A binder for the archaeal DUF424 domain-containing protein faces a mixed chemical problem. The site combines exposed hydrophobic side chains on strands with polar loops and charged residues. Two helices of a 79-residue minibinder must cover the greasy patches without stranding the polar groups between them.

Target sequence: MSWFFIKLHTSPNGVVLAVCDAELLGKTIEAEDGLKLEVSEKFYGGEKVDEEELIRLLSEASFSNLLGEKAVKIAIDNGFAHPNSVISFGGVPHLIIMHL

Starting binder: QKQKKQEKKEKIEKKLIKLIKKNADDEFKNNNNLGLYKIIALQIADDDDEEEIIKYLIKFFFKVKIILKKLIKKKKKKQ

Folding the sequences together gives this model.
């Protein structure tokens, strides 16, 4: 059973759903060029949810930011985004879903 | 100082908006560009004002969304 951290960032302009694979939270990912990404608890560190709840949240969100192989795979497999929209950072998939 | 960081963010934002407008027809390029700029912005935030940078990123993402919606509407009207 896979777990994910999610956080809703509410603003006057709307809501951004931040998602990461649970094992990534608090880690630092480094690419080959030395560029680093901290998997920030302030950005991703909210509620812990399972796959079913993640799918529900993704279906409702107008703007989503996903980090991790498992979260990104769920989004692709459920038709929320095309695989060509995924970038890789230090071997970790990253995906932004923006409903226009 | 704080003003210098704000000017750096605005310079990066302007470059990204130009790139998004140039590639408005290519959804995959725009999503990839947004991902790269989010990574760069969080890299900057790690040092100082992470909460402020997150608020800025949220505002920026919705600004990009508005720009893309307008460009897509214009494209549909031409068809």
């Amino acid at each position: 059973m896979s777990w994910f951290f999610i956080k809703l960032h509410t603003s006057p302009n709307g809501v951004v759903l931040a998602v990461c694979d649970a094992e990534l939270l608090g880690k630092t990912i480094e690419a080959e060029d030395g560029l680093k990404l901290e998997v920030s608890e302030k950005f991703y560190g909210g509620e812990k949810v399972d796959e079913e709840e993640l799918i529900r949240l993704l279906s409702e969100a107008s703007f989503s930011n996903l980090l991790g192989e498992k979260a990104v795979k769920i989004a692709i497999d459920n038709g929320f985004a095309h695989p060509n929209s995924v970038i890789s950072f230090g071997g970790v998939p990253h995906l932004i879903i923006m409903h226009l | 100082q704080k003003q210098k960081k704000q000017e750096k963010k605005e310079k990066i934002e302007k470059k990204l908006i130009k790139l998004i407008k140039k590639n408005a027809d290519d959804e995959f390029k725009n999503n990839n560009n947004l991902g790269l700029y989010k990574i760069i912005a969080l890299q900057i935030a790690d040092d100082d004002d992470e909460e402020e940078i997150i608020k800025y990123l949220i505002k920026f993402f919705f600004k990009v969304k508005i720009i893309l919606k307008k460009l897509i509407k214009k494209k549909k009207k031409k068809q």

Nothing here is measured in the laboratory: all structures and binding effects are computational predictions. A script chooses the mutations, and each trial is built on and compared with the incumbent, the best design so far. Mutated residues always belong to the binder.

Trial 1. What happens with aspartate in place of Glu50 and serine in place of Lys65? In the binder's third helix, Glu50 hydrogen-bonds to target Ser40 and lies by Lys42 and Glu38. Lys65 rests on target Met98 and Leu100 and bonds to the His99 backbone.

Prediction: Affinity falls, and the model cannot place the binder reliably. Both replacements are shorter and may not reach their partners.

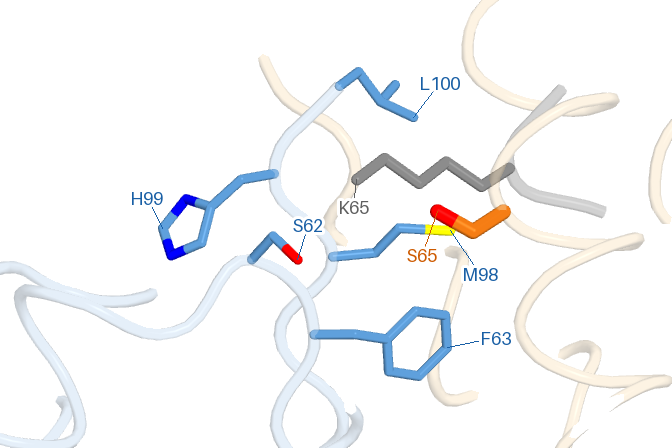
Serine in place of Lys65, overlaid on the earlier pose near target Met98, His99 and Leu100, with the old side chain gray, the new orange and the target blue. Throughout, dashed lines are the polar contacts of just the one model drawn; the description keeps to bonds found in a majority of the models.

Trial 2. What about tryptophan in place of Asn32, tyrosine for Gly35, histidine for Asp46 and serine for Phe62? In the second helix, Asn32 touches target Ile87 and Gly35 grazes it. The loop residue Asp46 neighbors target Glu38, while Phe62 covers target Asn13 through Val16.

Prediction: Affinity falls, with no dependable pose. Two new rings may crowd Ile87 while serine uncovers the valines.

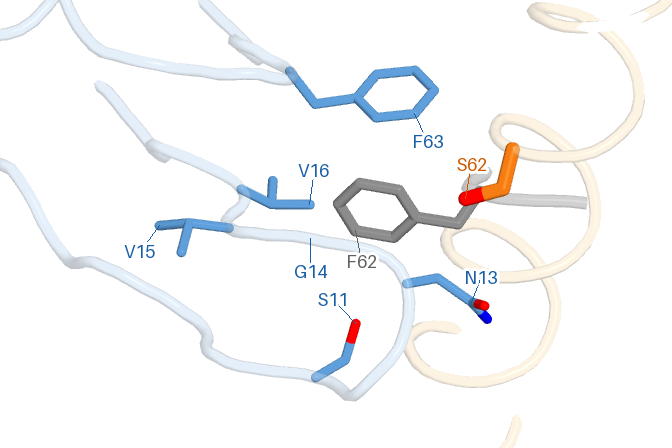
Serine in place of Phe62, near target Asn13, Gly14, Val15 and Val16.

Trial 3. How does serine in place of Phe62 pair with tyrosine in place of Lys65? The originals contact the target's Asn13 loop and its chain end, respectively.

Prediction: A large fall in affinity leaves the pose uncertain. Lost hydrophobic cover and a lost amine could both contribute.

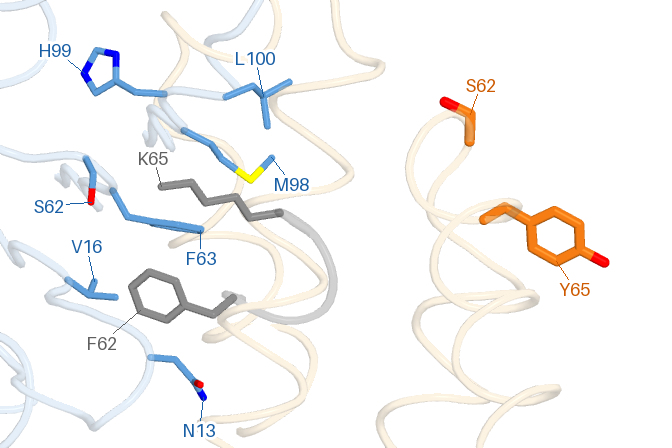
Serine at 62 and tyrosine at 65, overlaid on the earlier pose near target Val16, Met98 and His99.

Trial 4. What follows from arginine in place of Glu50, glutamine for Glu51, tyrosine for Phe62 and glutamate for Lys69? Both original glutamates touch target Lys42, Glu51 through a salt bridge. Phe62 meets target Val15 and Val16, and Lys69 meets Leu100.

Prediction: Affinity falls sharply, and no clear complex emerges. Replacing both acids beside Lys42, one with a positive charge, is a plausible cost.

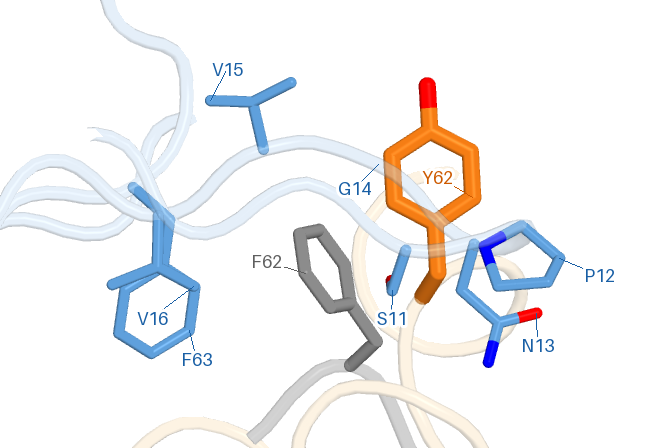
Tyrosine in place of Phe62, overlaid on the earlier pose near target Asn13, Gly14 and Val16.

Trial 5. How does the binder fare with valine in place of Leu34, phenylalanines for Lys38 and Ile39, and arginine for Glu51? Leu34 touches target Ile96, and Lys38 lies against target Phe43 and Asn65 while bonding to Tyr44. Ile39 meets target Leu37 and Phe89, and Glu51 pairs with Lys42.

Prediction: Affinity falls steeply, without a trustworthy pose. The rings may overfill the interface, and arginine could repel Lys42.

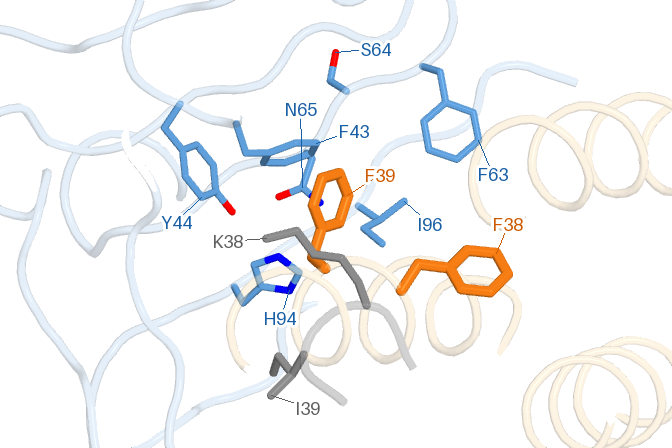
Phenylalanines at 38 and 39, overlaid on the earlier pose near target Phe43, Tyr44 and His94.

Trial 6. What comes of leucine in place of Glu50 and glutamate in place of Lys65? The old residues hydrogen-bond to target Ser40 and the His99 backbone, respectively.

Prediction: The fall in affinity is large and the placement unresolved. Leucine's side chain cannot hydrogen-bond, and glutamate reverses a charge, so either might be responsible.

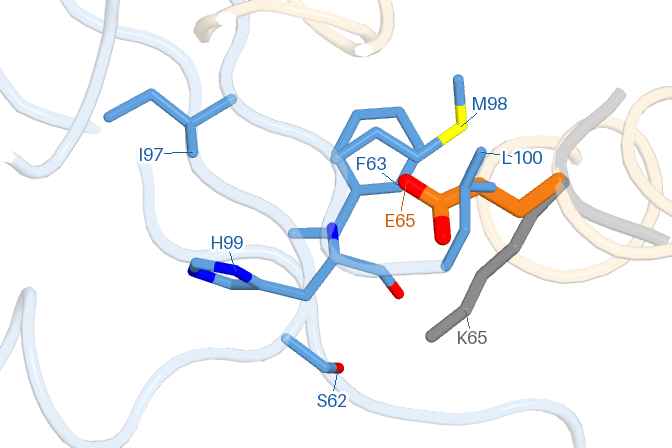
Glutamate in place of Lys65, overlaid on the earlier pose near target Met98, His99 and Leu100.

Trial 7. What about phenylalanine in place of Leu36, tyrosine for Glu50, lysine for Glu51 and glycine for Phe62? Leu36 only brushes target Ile87, the glutamates flank target Lys42, and Phe62 lies over target Gly14 and its neighbors.

Prediction: Affinity falls heavily, and the binder finds no convincing position. Lysine would face a like charge, while glycine removes a ring and tends to loosen helices.

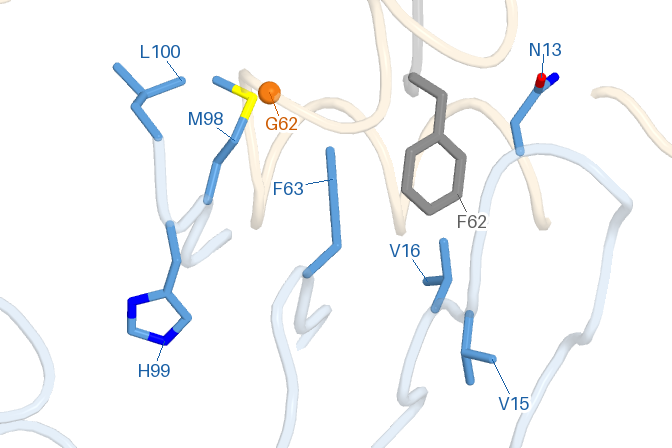
Glycine in place of Phe62, overlaid on the earlier pose near target Asn13, Val15 and Val16.

Trial 8. What does glutamate in place of Lys65 do alone? The lysine spans target Met98 and Leu100 and bonds to the His99 backbone.

Prediction: This single mutation brings a large fall in affinity and an unreliable pose. Lysine probably supplies both reach and a hydrogen-bond donor, which the serine and tyrosine tried earlier would offer in the wrong geometry. Glutamate cannot donate, and may also be repelled by the target's terminal carboxylate at Leu100.

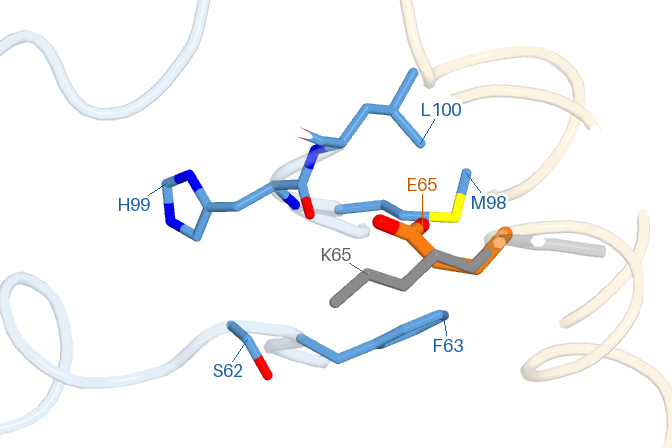
Glutamate in place of Lys65, overlaid on the earlier pose beside target Phe63, Met98, His99 and Leu100.

Trial 9. What results from valine in place of Ile39, proline for Leu42, tyrosine for Phe62 and serine for Lys65? Ile39 and Leu42 share target Leu37, Phe62 covers target Val16, and Lys65 bonds to target His99.

Prediction: Affinity falls, with the binding geometry in doubt. Proline may disrupt the second helix, though losing Lys65 is another candidate.

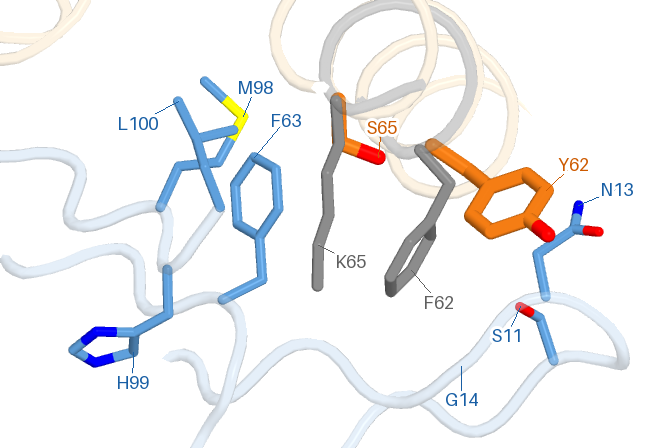
Tyrosine at 62 and serine at 65, overlaid on the earlier pose near target Asn13, Gly14 and His99.

Trial 10. What happens with leucine in place of Asn31, phenylalanine for Tyr37, glutamine for Phe61 and alanine for Val64? Asn31 hydrogen-bonds to target Ser85, and Tyr37 has no consistent partner. Phe61 leans on target Phe63, and Val64 skims target Met98.

Prediction: Affinity falls. With no reliable pose to inspect, the loss cannot be assigned to any one mutation.

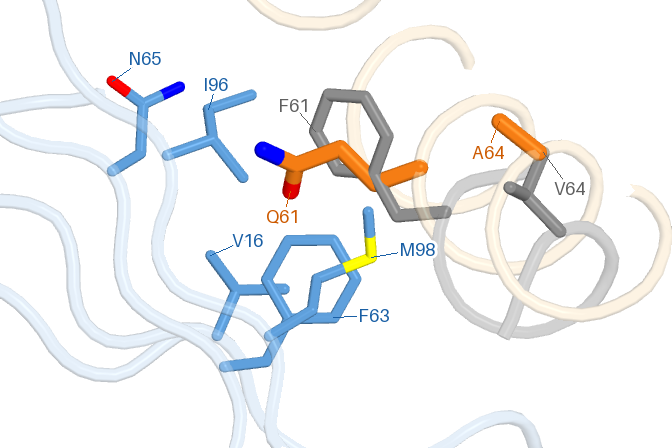
Glutamine at 61 and alanine at 64, near target Phe63, Asn65 and Met98.

Trial 11. How about asparagine in place of Gly35, tyrosine for Asp46, glutamine for Glu50 and arginine for Leu68? Gly35 lightly contacts target Ile87, His94 and Ile96. Both acids sit near target Glu38, and Leu68 rests on target Met98 and Leu100.

Prediction: Affinity falls a long way, and the pose is unsettled. Any relief from repulsion at Glu38 seems outweighed, perhaps by putting arginine against hydrophobic residues.

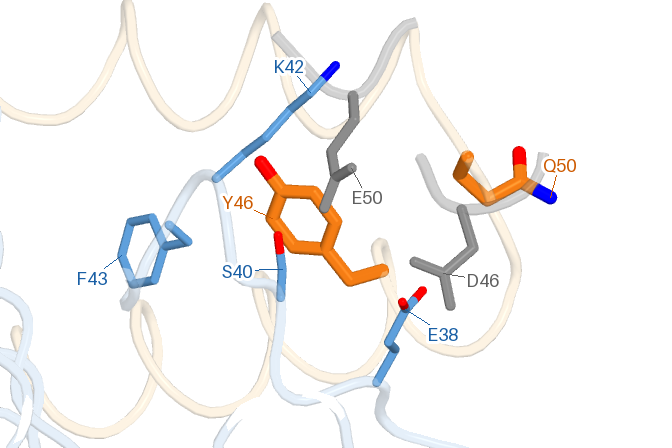
Tyrosine at 46 and glutamine at 50, overlaid on the earlier pose near target Glu38, Ser40 and Lys42.

Trial 12. What does glutamine in place of Asn32 do? The asparagine touches target Ile87.

Prediction: Affinity rises, and this variant becomes the incumbent. Gln32 keeps the Ile87 contact, adds target Ser85 and hydrogen-bonds to the target's Asn84 backbone. One extra methylene apparently brings the amide within reach. Elsewhere, binder Asn31 loses its bond to Ser85, and binder Asp47 replaces Glu50 near target Glu38.

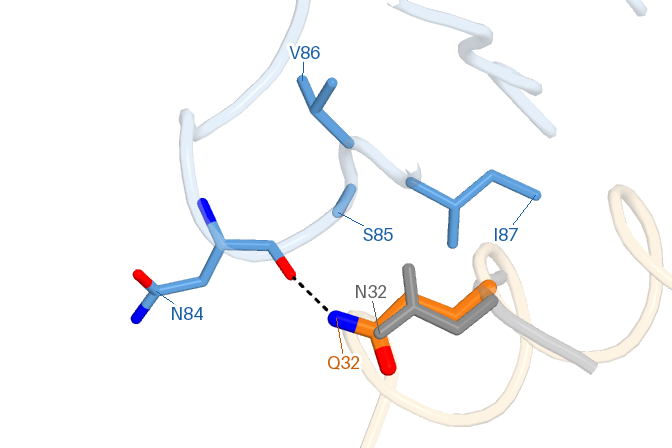
Glutamine in place of Asn32, near target Asn84, Ser85 and Ile87.

Trial 13. What about valine in place of Lys38 and proline in place of Phe61? Lys38 now bonds to target Tyr44 and His94, while Phe61 contacts target Phe63 and Ile96.

Prediction: Affinity falls sharply, leaving no credible pose. Valine cannot make those bonds, and proline may kink the third helix.

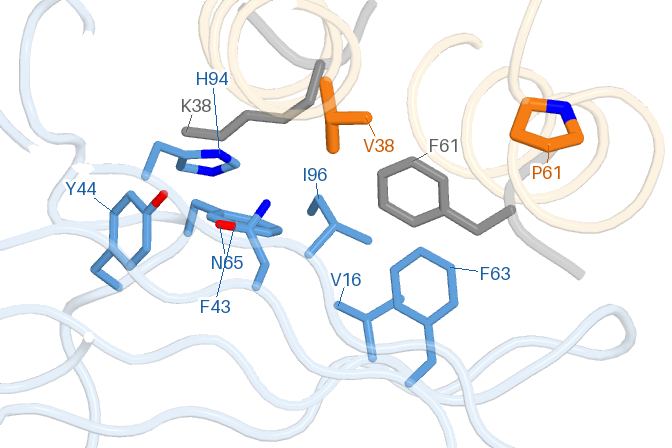
Valine at 38 and proline at 61, near target Tyr44, Phe63, His94 and Ile96.

Trial 14. And valine in place of Lys38 with methionine in place of Leu34? The leucine touches target Ile96 and Met98, and the lysine reaches target Phe43, Tyr44, Asn65 and His94.

Prediction: Affinity holds roughly steady, and the incumbent stays. Val38 retains only His94, Met34 contacts target Phe63 and Ile96, and binder Asn31 regains its bond to target Ser85. Lys38 therefore looks replaceable in this combination, making proline the likelier culprit in trial 13.

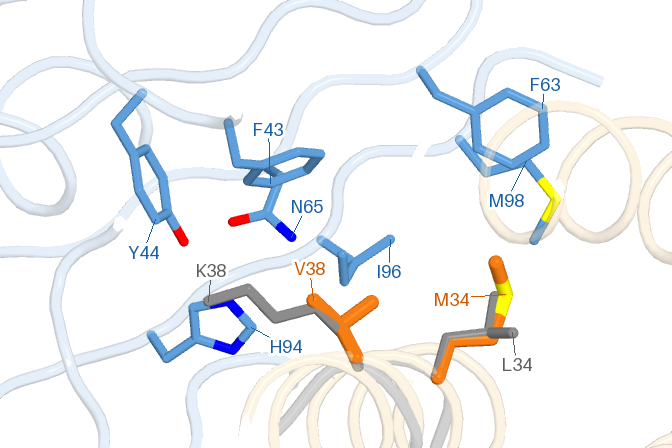
Valine at 38 and methionine at 34, near target Phe63, His94 and Ile96.

Trial 15. What follows from histidine in place of Phe28 and alanine in place of Gln43? Phe28 lies against target His82 and Asn84. Gln43 touches target Leu35 and Lys36, bonding to the latter's backbone.

Prediction: Affinity rises, and both mutations carry forward. His28 keeps both contacts and adds a hydrogen bond to target Ser85, while Ala43 touches only Leu35. Binder Leu42 shifts from target Leu37 to Phe43. A polar ring plausibly suits this polar patch, though neither mutation is tested alone.

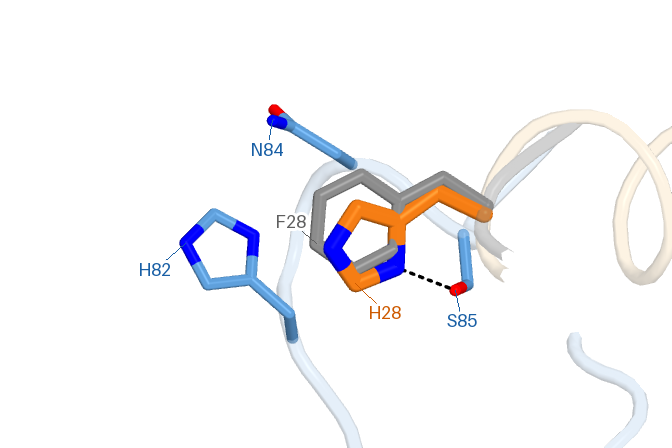
Histidine in place of Phe28, near target His82, Asn84 and Ser85.

Trial 16. What comes of methionine in place of Leu36, proline for Ile58, isoleucine for Phe61 and methionine for Phe62? Leu36 grazes target Ile87, and Ile58 meets target His9 and Val16. Both phenylalanines contact target Val16 and Phe63.

Prediction: There is a large fall in affinity, with no secure placement. A mid-helix proline and two lost rings probably undermine the packing around Val16.

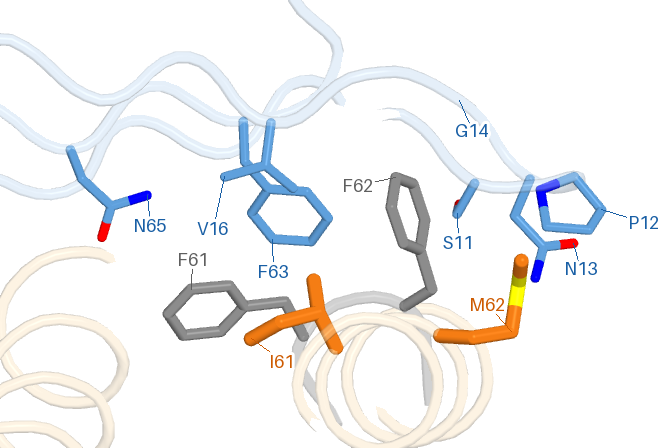
Methionine at 62 and isoleucine at 61, overlaid on the earlier pose near target Gly14, Val16 and Phe63.

Trial 17. How does the binder fare with proline in place of Ala24, leucine for Asn31, serine for Gly35 and glutamine for Phe61? Ala24 sits in a loop without steady target contact. Asn31 now touches target Ile96, which Gly35 skims, and Phe61 contacts target Val16, Phe63, Asn65 and Ile96.

Prediction: Affinity rises substantially, giving a new incumbent. Leu31 meets target Ser85, Ile96 and Met98, and Ser35 fits against Ile87 and Ile96. Gln61 keeps Phe63 and hydrogen-bonds to target Asn65, while Pro24 still has no steady partner. Fuller hydrophobic coverage and paired amides may explain the gain. Yet Leu31 and Gln61 also appear in the losing trial 10, so their value seems to depend on context.

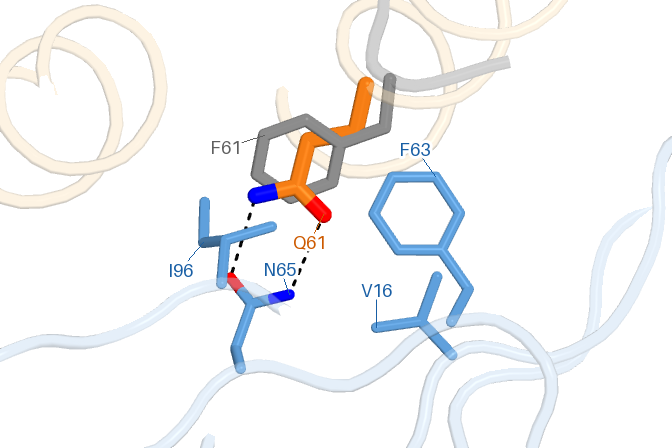
Glutamine in place of Phe61, near target Val16, Phe63, Asn65 and Ile96.

Trial 18. What happens with glutamate in place of Leu42, proline for Ile58, arginine for Lys65 and leucine for Lys69? Leu42 touches target Phe43, and Ile58 touches target His9 and Val16. Lys65 bonds to target His99, and Lys69 rests on target Leu100.

Prediction: Affinity falls steeply, and the pose becomes doubtful. The proline and an acid against Phe43 are both suspects, so arginine cannot be judged separately.

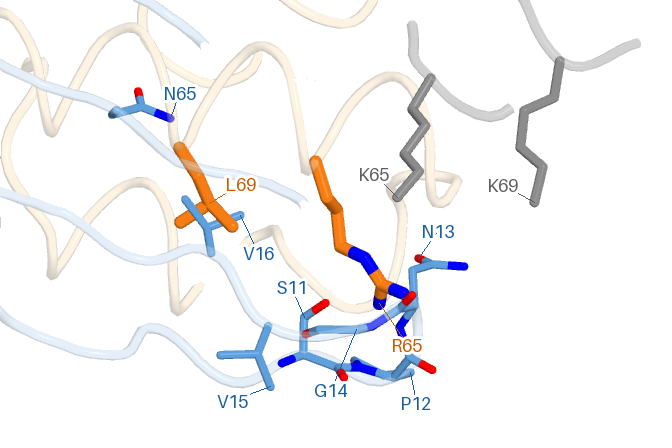
Arginine at 65 and leucine at 69, overlaid on the earlier pose, with target Asn13, Val16 and Asn65 drawn.

The best design overall comes from trial 17 and carries Pro24, His28, Leu31, Gln32, Ser35, Ala43 and Gln61. Its predicted affinity is far above that of the start, and its interface is modelled with confidence.

Final binder: QKQKKQEKKEKIEKKLIKLIKKNPDDEHKNLQNLSLYKIIALAIADDDDEEEIIKYLIKFQFKVKIILKKLIKKKKKKQ

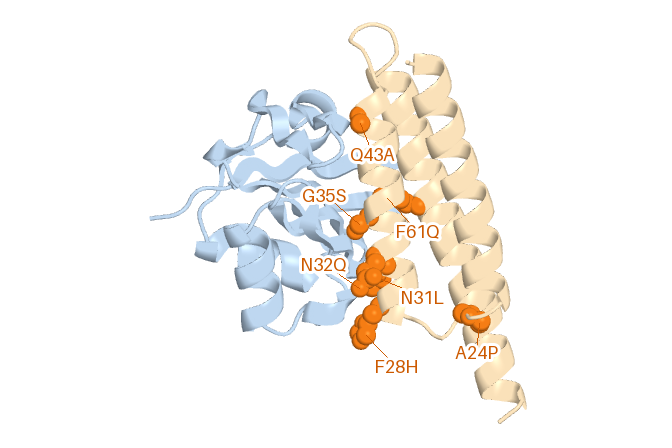
The final complex, with the target pale blue, the binder pale orange and side chains that differ from the start as orange spheres.

The predictions favor hydrophobic cover edged with hydrogen bonds. Binder Leu31, Leu34, Ile39 and the small Ser35 cover the target's Ile87, Phe89, Ile96 and Met98. Leu42, Ile54 and Leu57 surround target Phe43, while Ile58 and Phe62 cover target Val16. Every variant replacing Phe62 loses, although always alongside other mutations.

Polar partners appear to need the right reach: histidine at binder position 28 for target Ser85, glutamine at 32 for the Asn84 backbone, glutamine at 61 for Asn65, and lysine at 65 for the His99 backbone. Only positions 32 and 65 have single-mutation support. The predictions argue most directly against an acid at 65, and more tentatively for keeping the glutamates beside target Lys42, avoiding prolines within the contact helices and keeping added bulky rings off the second helix.